The starting design is a 66-residue minibinder that lays two helices against 4-hydroxy-4-methyl-2-oxoglutarate aldolase, on a surface made largely of loops.

Target sequence: MTFKTADLCDDYSDNLQIATPMFQSFGGHKTFNGTIQTVKIFEDNVFVREMLSQKVNGDVLVVDGGGSLRCALLGDMLAEMGHQNGWSGVIIYGCIRDSVDINKMPIGVRALQTNPLKSIKKGWGDKNIPVTFAGVTFNPGHYLYADEDGIILSKKALL

Starting binder: MLRFRSREEARRAFFQTNDAYSEAAGRLILQGYGANSPEMQALDRRADQVYEAIDEAYDRLLRELA

Structure prediction before any mutation:
């Protein structure tokens, strides 16, 4: 998919949300887009695994991990699962691990930082609800576009 | 002592704690504070105290419902 977020902002600026730049880029795809699906969790990746285990058609999983820097919510196994199941990318308000392996995969990943510690498993969370971080609200079913310049959100498809 | 009358009340308390943490953590991260900074550690300690109280109250509720 070929687009530039700058061009989309030029064309649609009054109808976009623009995320605050606070994420590092991981994964082999620096540019990616898709329909938003969400999870809301805290230091517990049970629902991340559940969502990435589902087959999708180029959706982007947005993980509100609360901004915790204390553990990873995504590793190489789940990133590979996401790629194989058709996910275009994963946005993590939190940390990841196995970044060298993830960077070789054909999927986009954005996260705050890396952390080698795994998350716990309590199973508390919500799926496909609006989540708010980085100055924007990610609404399930809306559209996300990411490249090296940033992440933008739209109620309507732009491509 | 924190007490819950229902599972829904416990879930609400958990997510309210998550929301407060998320906003505070986001501000600190944007200001350049790392995981080991005193500011992030203080936030983590405050959050852990609340989460521990929620866990204890939830365990009590589950025993009362059994």
């Amino acid at each position: 998919m070929t687009f530039k977020t700058a061009d989309l902002c030029d064309d649609y600026s009054d109808n976009l949300q623009i995320a605050t730049p606070m994420f590092q880029s991981f994964g082999g795809h620096k540019t990616f887009n898709g329909t938003i699906q969400t999870v809301k969790i805290f230091e517990d990746n049970v629902f991340v695994r559940e969502m990435l285990s589902q087959k999708v058609n180029g959706d982007v999983l947005v993980v509100d991990g609360g901004g915790s820097l204390r553990c990873a919510l995504l590793g190489d196994m789940l990133a590979e699962m996401g790629h194989q199941n058709g996910w275009s990318g994963v946005i993590i308000y939190g940390c990841i691990r196995d970044s060298v392996d993830i960077n070789k995969m054909p999927i986009g990943v954005r996260a705050l930082q890396t952390n080698p510690l795994k998350s716990i498993k309590k199973g508390w969370g919500d799926k496909n609800i609006p989540v708010t971080f980085a100055g924007v609200t990610f609404n399930p079913g809306h559209y996300l576009y990411a490249d090296e310049d940033g992440i933008i959100l739209s109620k309507k498809a732009l491509l | 002592m924190l007490r819950f009358r229902s599972r829904e009340e416990a879930r609400r308390a958990f997510f309210q704690t998550n929301d407060a943490y998320s906003e505070a953590a986001g501000r600190l991260i944007l200001q350049g504070y790392g995981a080991n900074s005193p500011e992030m550690q203080a936030l983590d300690r405050r959050a852990d105290q609340v989460y521990e109280a929620i866990d204890e109250a939830y365990d009590r509720l589950l025993r009362e419902l059994a």

On the binder's first helix, R11, F14 and F15 cover the target loop from W124 to D126, and D19 forms a salt bridge with target K40. Binder Y21, S22, A25 and G26 then run past target F42, G66 to S68, and Y93. Near the turn, binder I29, L30, A35 and M40 meet a mostly hydrophobic target patch of T20, M22 and L69. The second helix sets Y51 against target F42 and Y58 against target W124, while its D48 and D55 pair with target R70 and K122, respectively.

All structures and binding changes here come from a computational model judging predicted interfaces, not from measurement. Each candidate mutates the running best, initially the starting design.

What does R11I/Y21L do to the complex?

The predicted effect is neutral, and the mutations are not kept. Binder I11 still lies against target W124 but cannot make arginine's salt bridge with D126, and L21 gives up tyrosine's contacts with target F42, G66 and S68. New contacts may compensate: binder F14 reaches target F42, binder F15 reaches target I41, and binder S22 hydrogen-bonds to the target backbone at G66.

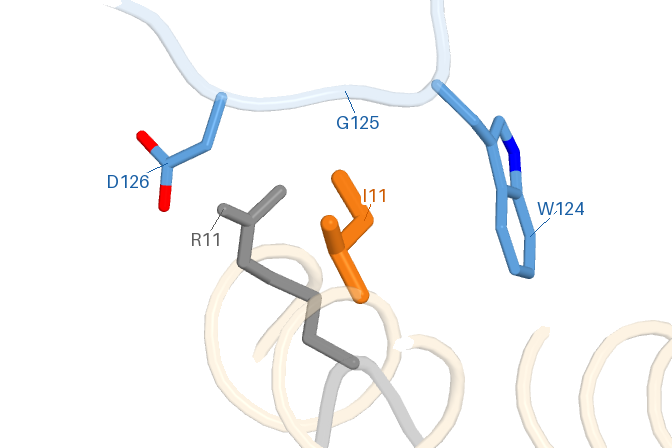
R11I near target W124, G125 and D126, with the old side chain in gray, the new one in orange and target residues in blue. Each close-up shows one of several predicted models, with close polar atoms joined by dashes; only those that persist from model to model count as bonds in the text.

How does D48E/Y51V fare?

It is predicted to destabilize the complex greatly and is dropped. The longer acid at binder position 48 preserves the salt bridge with target R70, but the short valine at 51 no longer reaches target F42. Losing that aromatic packing is the likelier cause, though the two mutations are not tested separately.

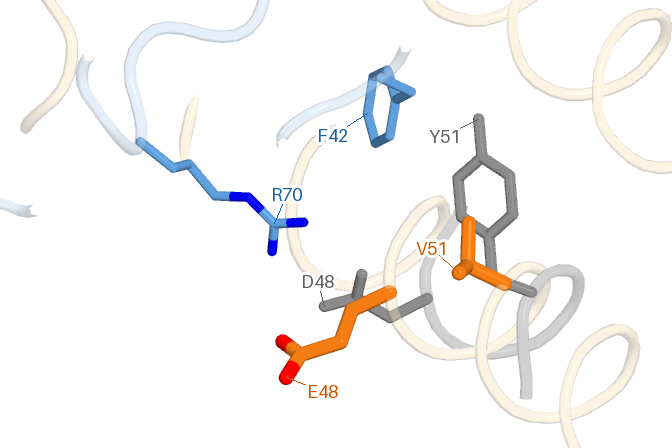
D48E/Y51V with target F42 and R70.

What follows from D19Y/S22M?

The predicted effect is strongly negative, so the running best stands. The candidate cannot be placed reliably on the target, leaving only the old contacts to reason from. Tyrosine removes the charge that paired with target K40, and methionine may be too long for a spot where the helix runs close to target G66 and Y93.

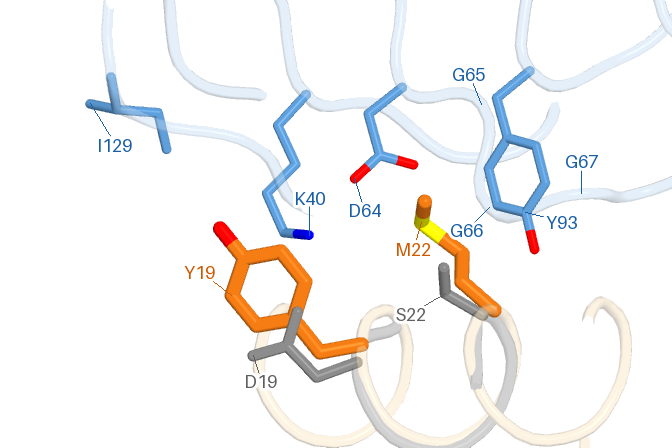
D19Y/S22M laid onto the earlier design's pose, near target K40, D64, G66 and Y93.

Does F14M/L30Q help or hurt?

A large destabilization is predicted, and the pair is discarded. Binder M14 stays against target W124 as phenylalanine did, whereas Q30 only grazes target T20 and M22, where leucine packed. A polar amide is probably a poor substitute on this greasy patch.

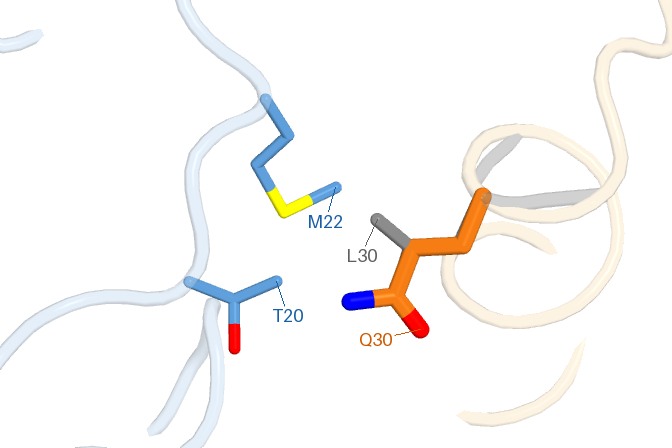
L30Q beside target T20 and M22.

What happens with F14I/Y58L?

The predicted effect is negative, and neither mutation stays. Both new side chains still touch target W124, so no lost contact explains the result. Branched aliphatic groups may simply cover a flat tryptophan less well than the aromatic rings they replace.

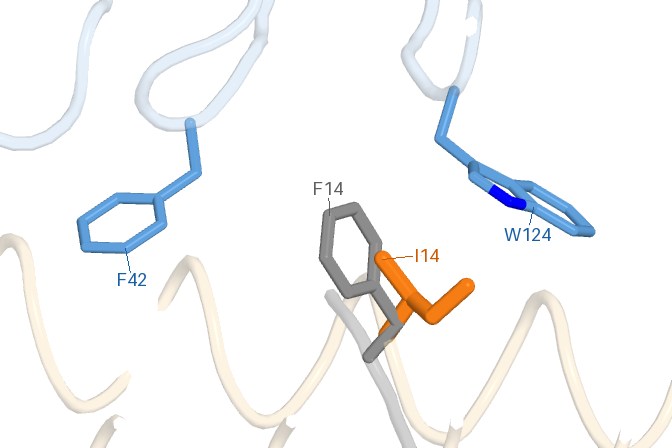
F14I with target F42 and W124.

How does the complex respond to N18I/D19W?

Its predicted stability hardly moves, and the starting design remains the running best. Binder N18 only brushed target I41 and F42, while isoleucine settles against target K40 and F42. Binder W19 trades the salt bridge with target K40 for packing against it. Added nonpolar contact plausibly balances the lost charge pair.

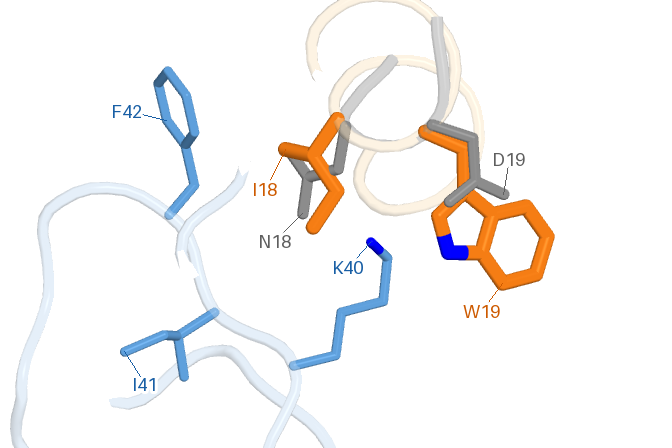
N18I/D19W beside target K40, I41 and F42.

What is the effect of F14T/F15N?

Essentially no change is predicted, and the candidate is set aside. The small polar replacements barely reach target W124 and D126, where the phenylalanines packed. Binder R11 gains a hydrogen bond to the backbone of target G125, but the contacts do not fully explain why shedding both rings costs so little.

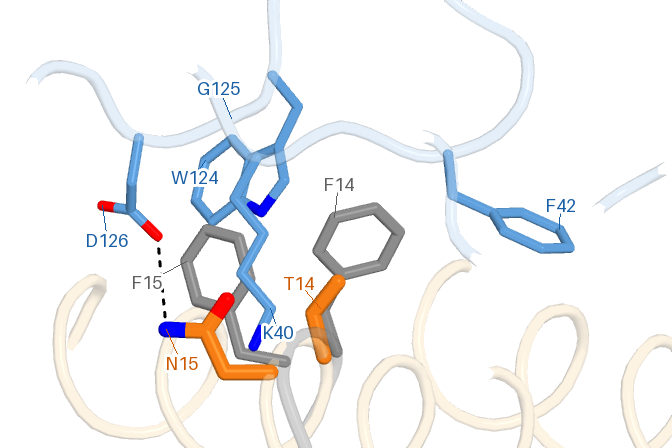
F14T/F15N with target K40, F42 and W124 to D126.

Where does G26M/G34M leave the design?

It is predicted to destabilize the complex and is not retained. Binder M26 gains packing with target M22 but loses the backbone hydrogen bond that glycine made to target Y93. Position 34, in the binder's loop, merely shifts from skimming target L69 to skimming Q113. A side chain at 26 may keep the helix from approaching closely.

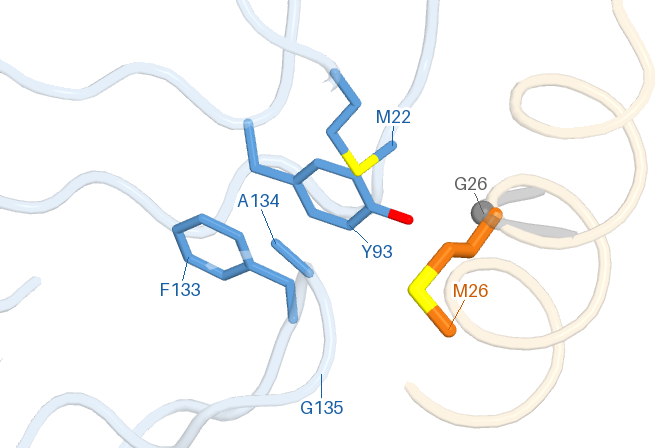
G26M among target M22, Y93 and F133 to G135.

What comes of L30F/A35L?

The predicted effect is sharply negative, and the running best is unchanged. No dependable binding arrangement emerges. Binder L30 had fitted against target T20 and M22, and binder A35 against target L69. Both replacements are hydrophobic but larger, which suggests that this end of the interface has limited room.

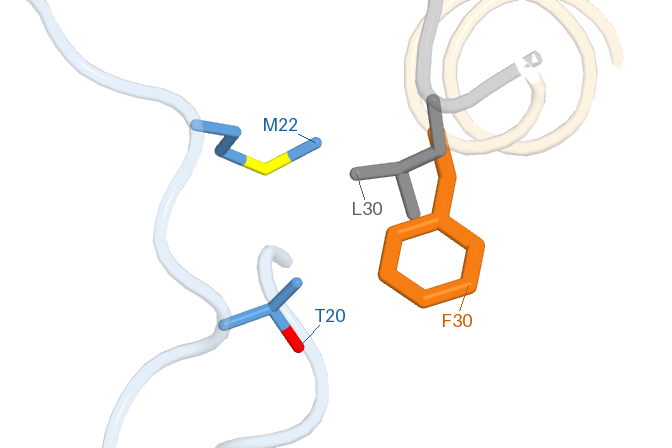
L30F next to target T20 and M22.

How does S22D/D48E compare with the running best?

It is predicted to destabilize the complex severely and is rejected. Its position on the target is uncertain. Glutamate at binder position 48 could still reach target R70 in an earlier candidate, so suspicion falls more on binder D22, which would bring a charge into the close approach to target G66, near the acidic D64.

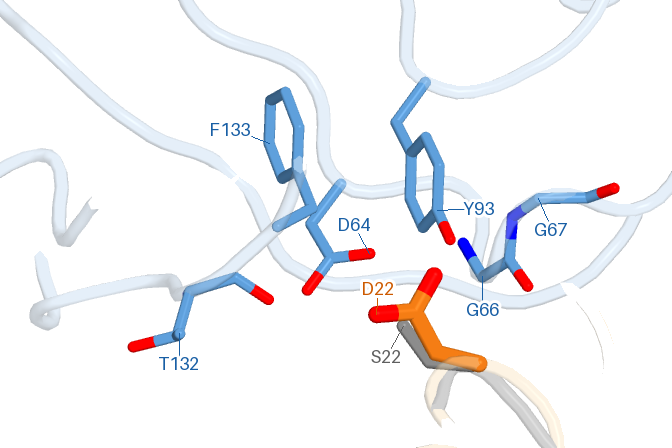
S22D laid onto the earlier design's pose, near target D64, G66, G67 and Y93.

And S22V/D55S?

The predicted effect is strongly negative, and nothing is carried forward. With no trustworthy placement, the new contacts are unknown. Valine branches near the backbone and could crowd target G66, while serine at binder position 55 lacks the charge that paired with target K122.

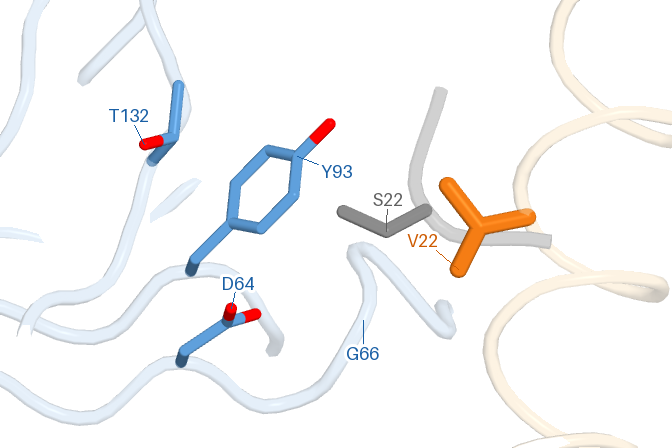
S22V with target D64, G66, Y93 and T132.

What does A10L/D55P bring?

A major destabilization is predicted, so the pair is dropped. Binder L10 rests on target W124, which alanine scarcely reached, but P55 replaces the salt bridge to target K122 with simple packing. Proline also lacks the backbone amide hydrogen that a helix relies on, and may distort the second helix.

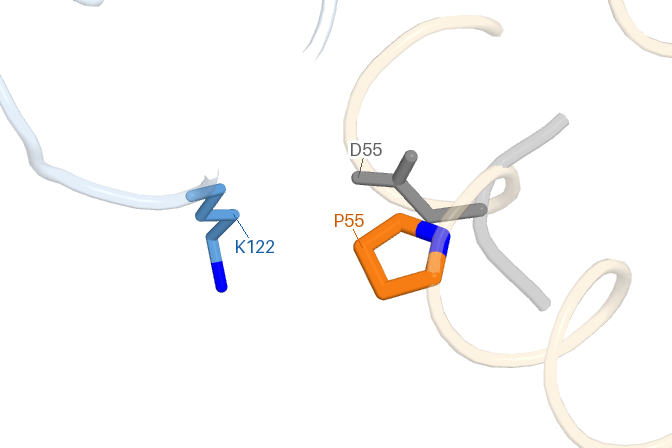
D55P beside target K122, with the old binder laid onto the new pose.

How does R11Q/Y21H turn out?

The predicted effect is positive, and this candidate becomes the running best. Binder Q11 stays on target W124 and exchanges the D126 salt bridge for a hydrogen bond to the backbone of target G125. Binder H21 keeps a ring on target F42 and hydrogen-bonds to the backbone of G66, where tyrosine only packed.

Elsewhere, binder R7 gains contact with target W124, and binder F14 with target I41 and F42. Binder M40 leaves target L69, and binder D55 loses its salt bridge with target K122. Glycine leaves a loop's backbone accessible, which may be why these hydrogen-bonding side chains suit the site, although neither mutation can be credited alone.

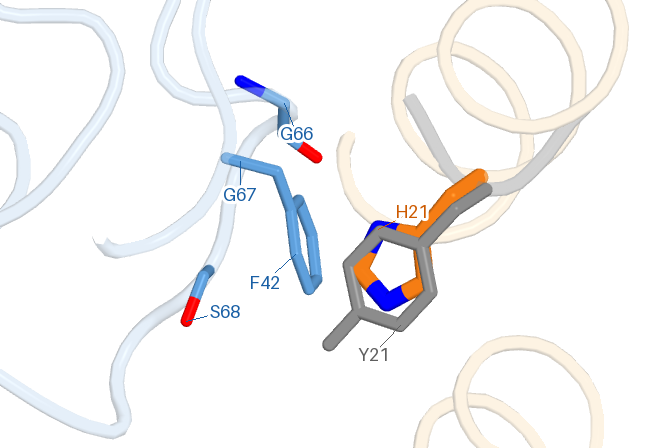
Y21H with target F42, G66, G67 and S68.

With Q11 and H21 in place, what does A10R/F15D do?

Predicted stability stays about level, and the mutations are not adopted. Binder R10 lies against target W124, as alanine does in the running best. Binder D15 gives up packing with target K40, G125, D126 and I129 and puts a negative charge near D126. Gains elsewhere may offset this, including binder Q11 on target D126 and a hydrogen bond between the backbones of binder S22 and target G66.

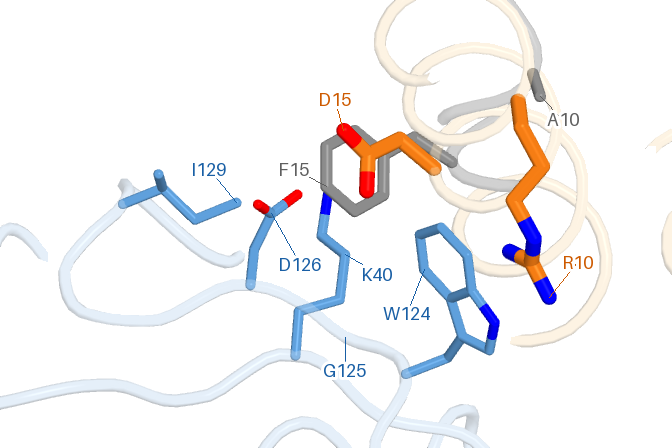
A10R/F15D near target K40, W124 to D126, and I129.

What results from S22A/G26P?

The pair is predicted to destabilize the complex greatly and is discarded. It yields no reliable pose. Both original residues hydrogen-bond through their backbones to target Y93, and a proline could bend this closely fitted stretch of helix. Alanine is the milder change, but its own effect is not isolated.

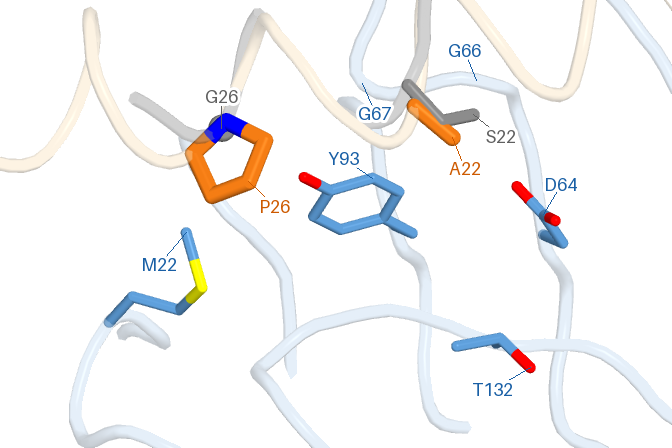
S22A/G26P near target M22, G66, G67 and Y93.

Does R7I/D55N help or hurt?

Its predicted effect is negative, so the running best holds. Binder I7 loses the contact that the longer arginine made with target W124, while N55 preserves aspartate's hydrogen bond to that tryptophan. The lost packing is a plausible cause, though removing the charges could also matter.

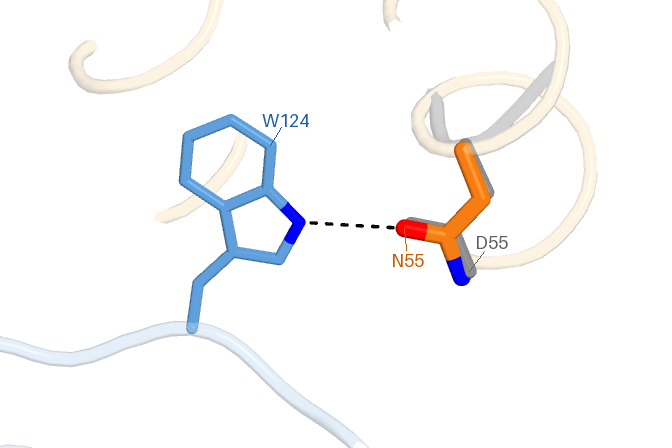
D55N beside target W124.

What happens with V50K/Y51F?

It is predicted to stabilize the complex, and both mutations join the running best. Binder F51 keeps the ring against target F42 without tyrosine's hydroxyl, and position 50 makes no lasting target contact as either valine or lysine. Binder S22 gains a backbone-to-backbone hydrogen bond with target G66, while binder N18 loses contact with target K40. A less polar ring may seat better, or lysine may favor the helix more than valine does; the contacts do not settle which.

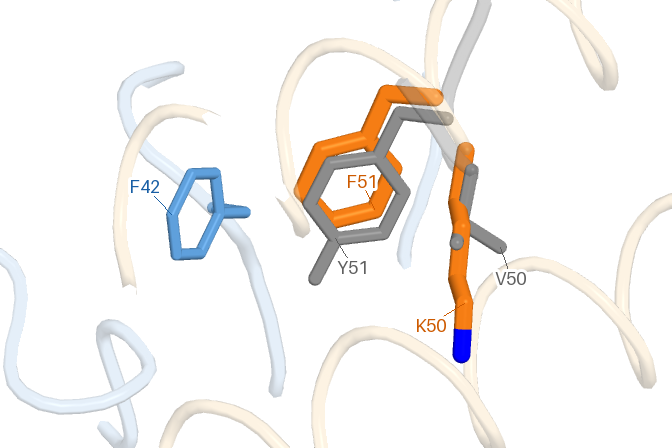
V50K/Y51F with target F42.

How does A35P/Y58H fare on that background?

The predicted effect is neutral, and the candidate is passed over. Binder P35 touches target L69 as alanine did, and a loop generally accommodates proline more easily than a helix does. Binder H58 keeps a ring against target W124, which gains packing from binder I54 but loses it from R7 and Q11.

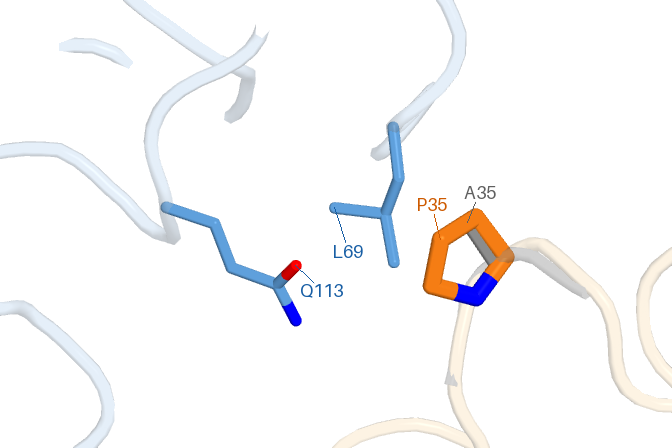
A35P near target L69 and Q113.

What is the effect of F15T/H21W?

A large destabilization is predicted, and the mutations are not kept. The binder's placement becomes uncertain. Threonine removes the ring that lay on target K40, G125, D126 and I129, but other small polar residues at 15 appeared in neutral candidates. That points toward binder W21, which may be too bulky to reproduce histidine's fit against target F42 and G66.

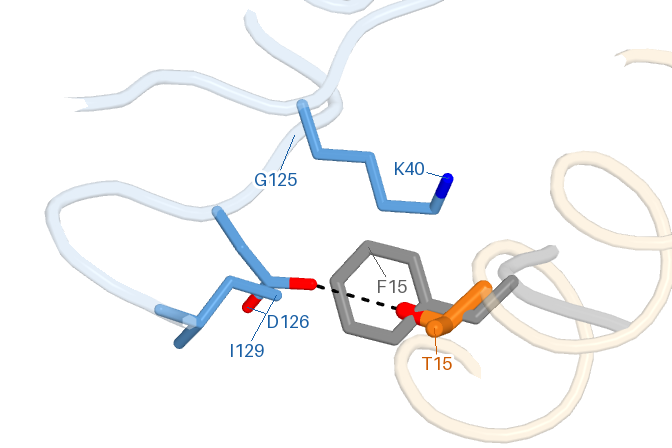
F15T with target K40, G125, D126 and I129.

The overall best design carries R11Q/Y21H/V50K/Y51F and is predicted to form a far more stable complex than the starting design, with a confidently modelled interface.

Final binder: MLRFRSREEAQRAFFQTNDAHSEAAGRLILQGYGANSPEMQALDRRADQKFEAIDEAYDRLLRELA

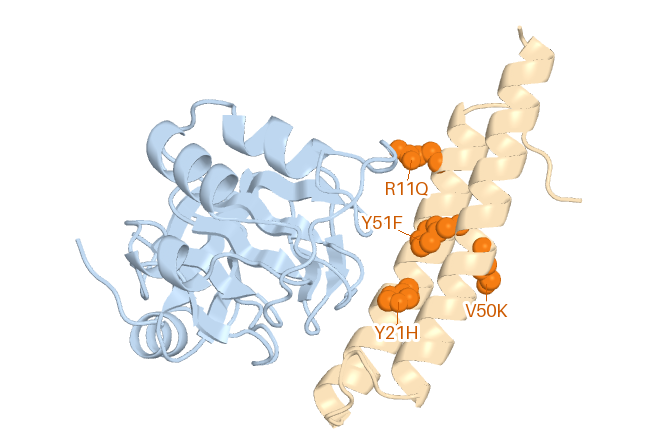
The final complex, with the target in pale blue, the binder in pale orange and side chains that differ from the start as orange spheres.

Because the mutations come in pairs, preferences at single positions are inferences. The predictions favor a first helix that lies close to target G66 and Y93, with serine at binder position 22 and glycine at 26; every candidate that alters either fares worse. They also favor glutamine at 11 together with histidine at 21, which combine packing with hydrogen bonds to the target's loop backbones.

Around that center, the favored binder offers target F42 an aromatic ring at 51, best as phenylalanine alongside K50, and offers target T20 and M22 a leucine at 30. It surrounds target W124 with R7, D55 and a ring at 58, and keeps D48 paired with target R70. Binder positions 14, 15 and 19 appear more forgiving when other contacts compensate. The predictions argue against proline within the helices, bulk at 22 or 26, tryptophan at 21, and a polar or larger side chain at 30.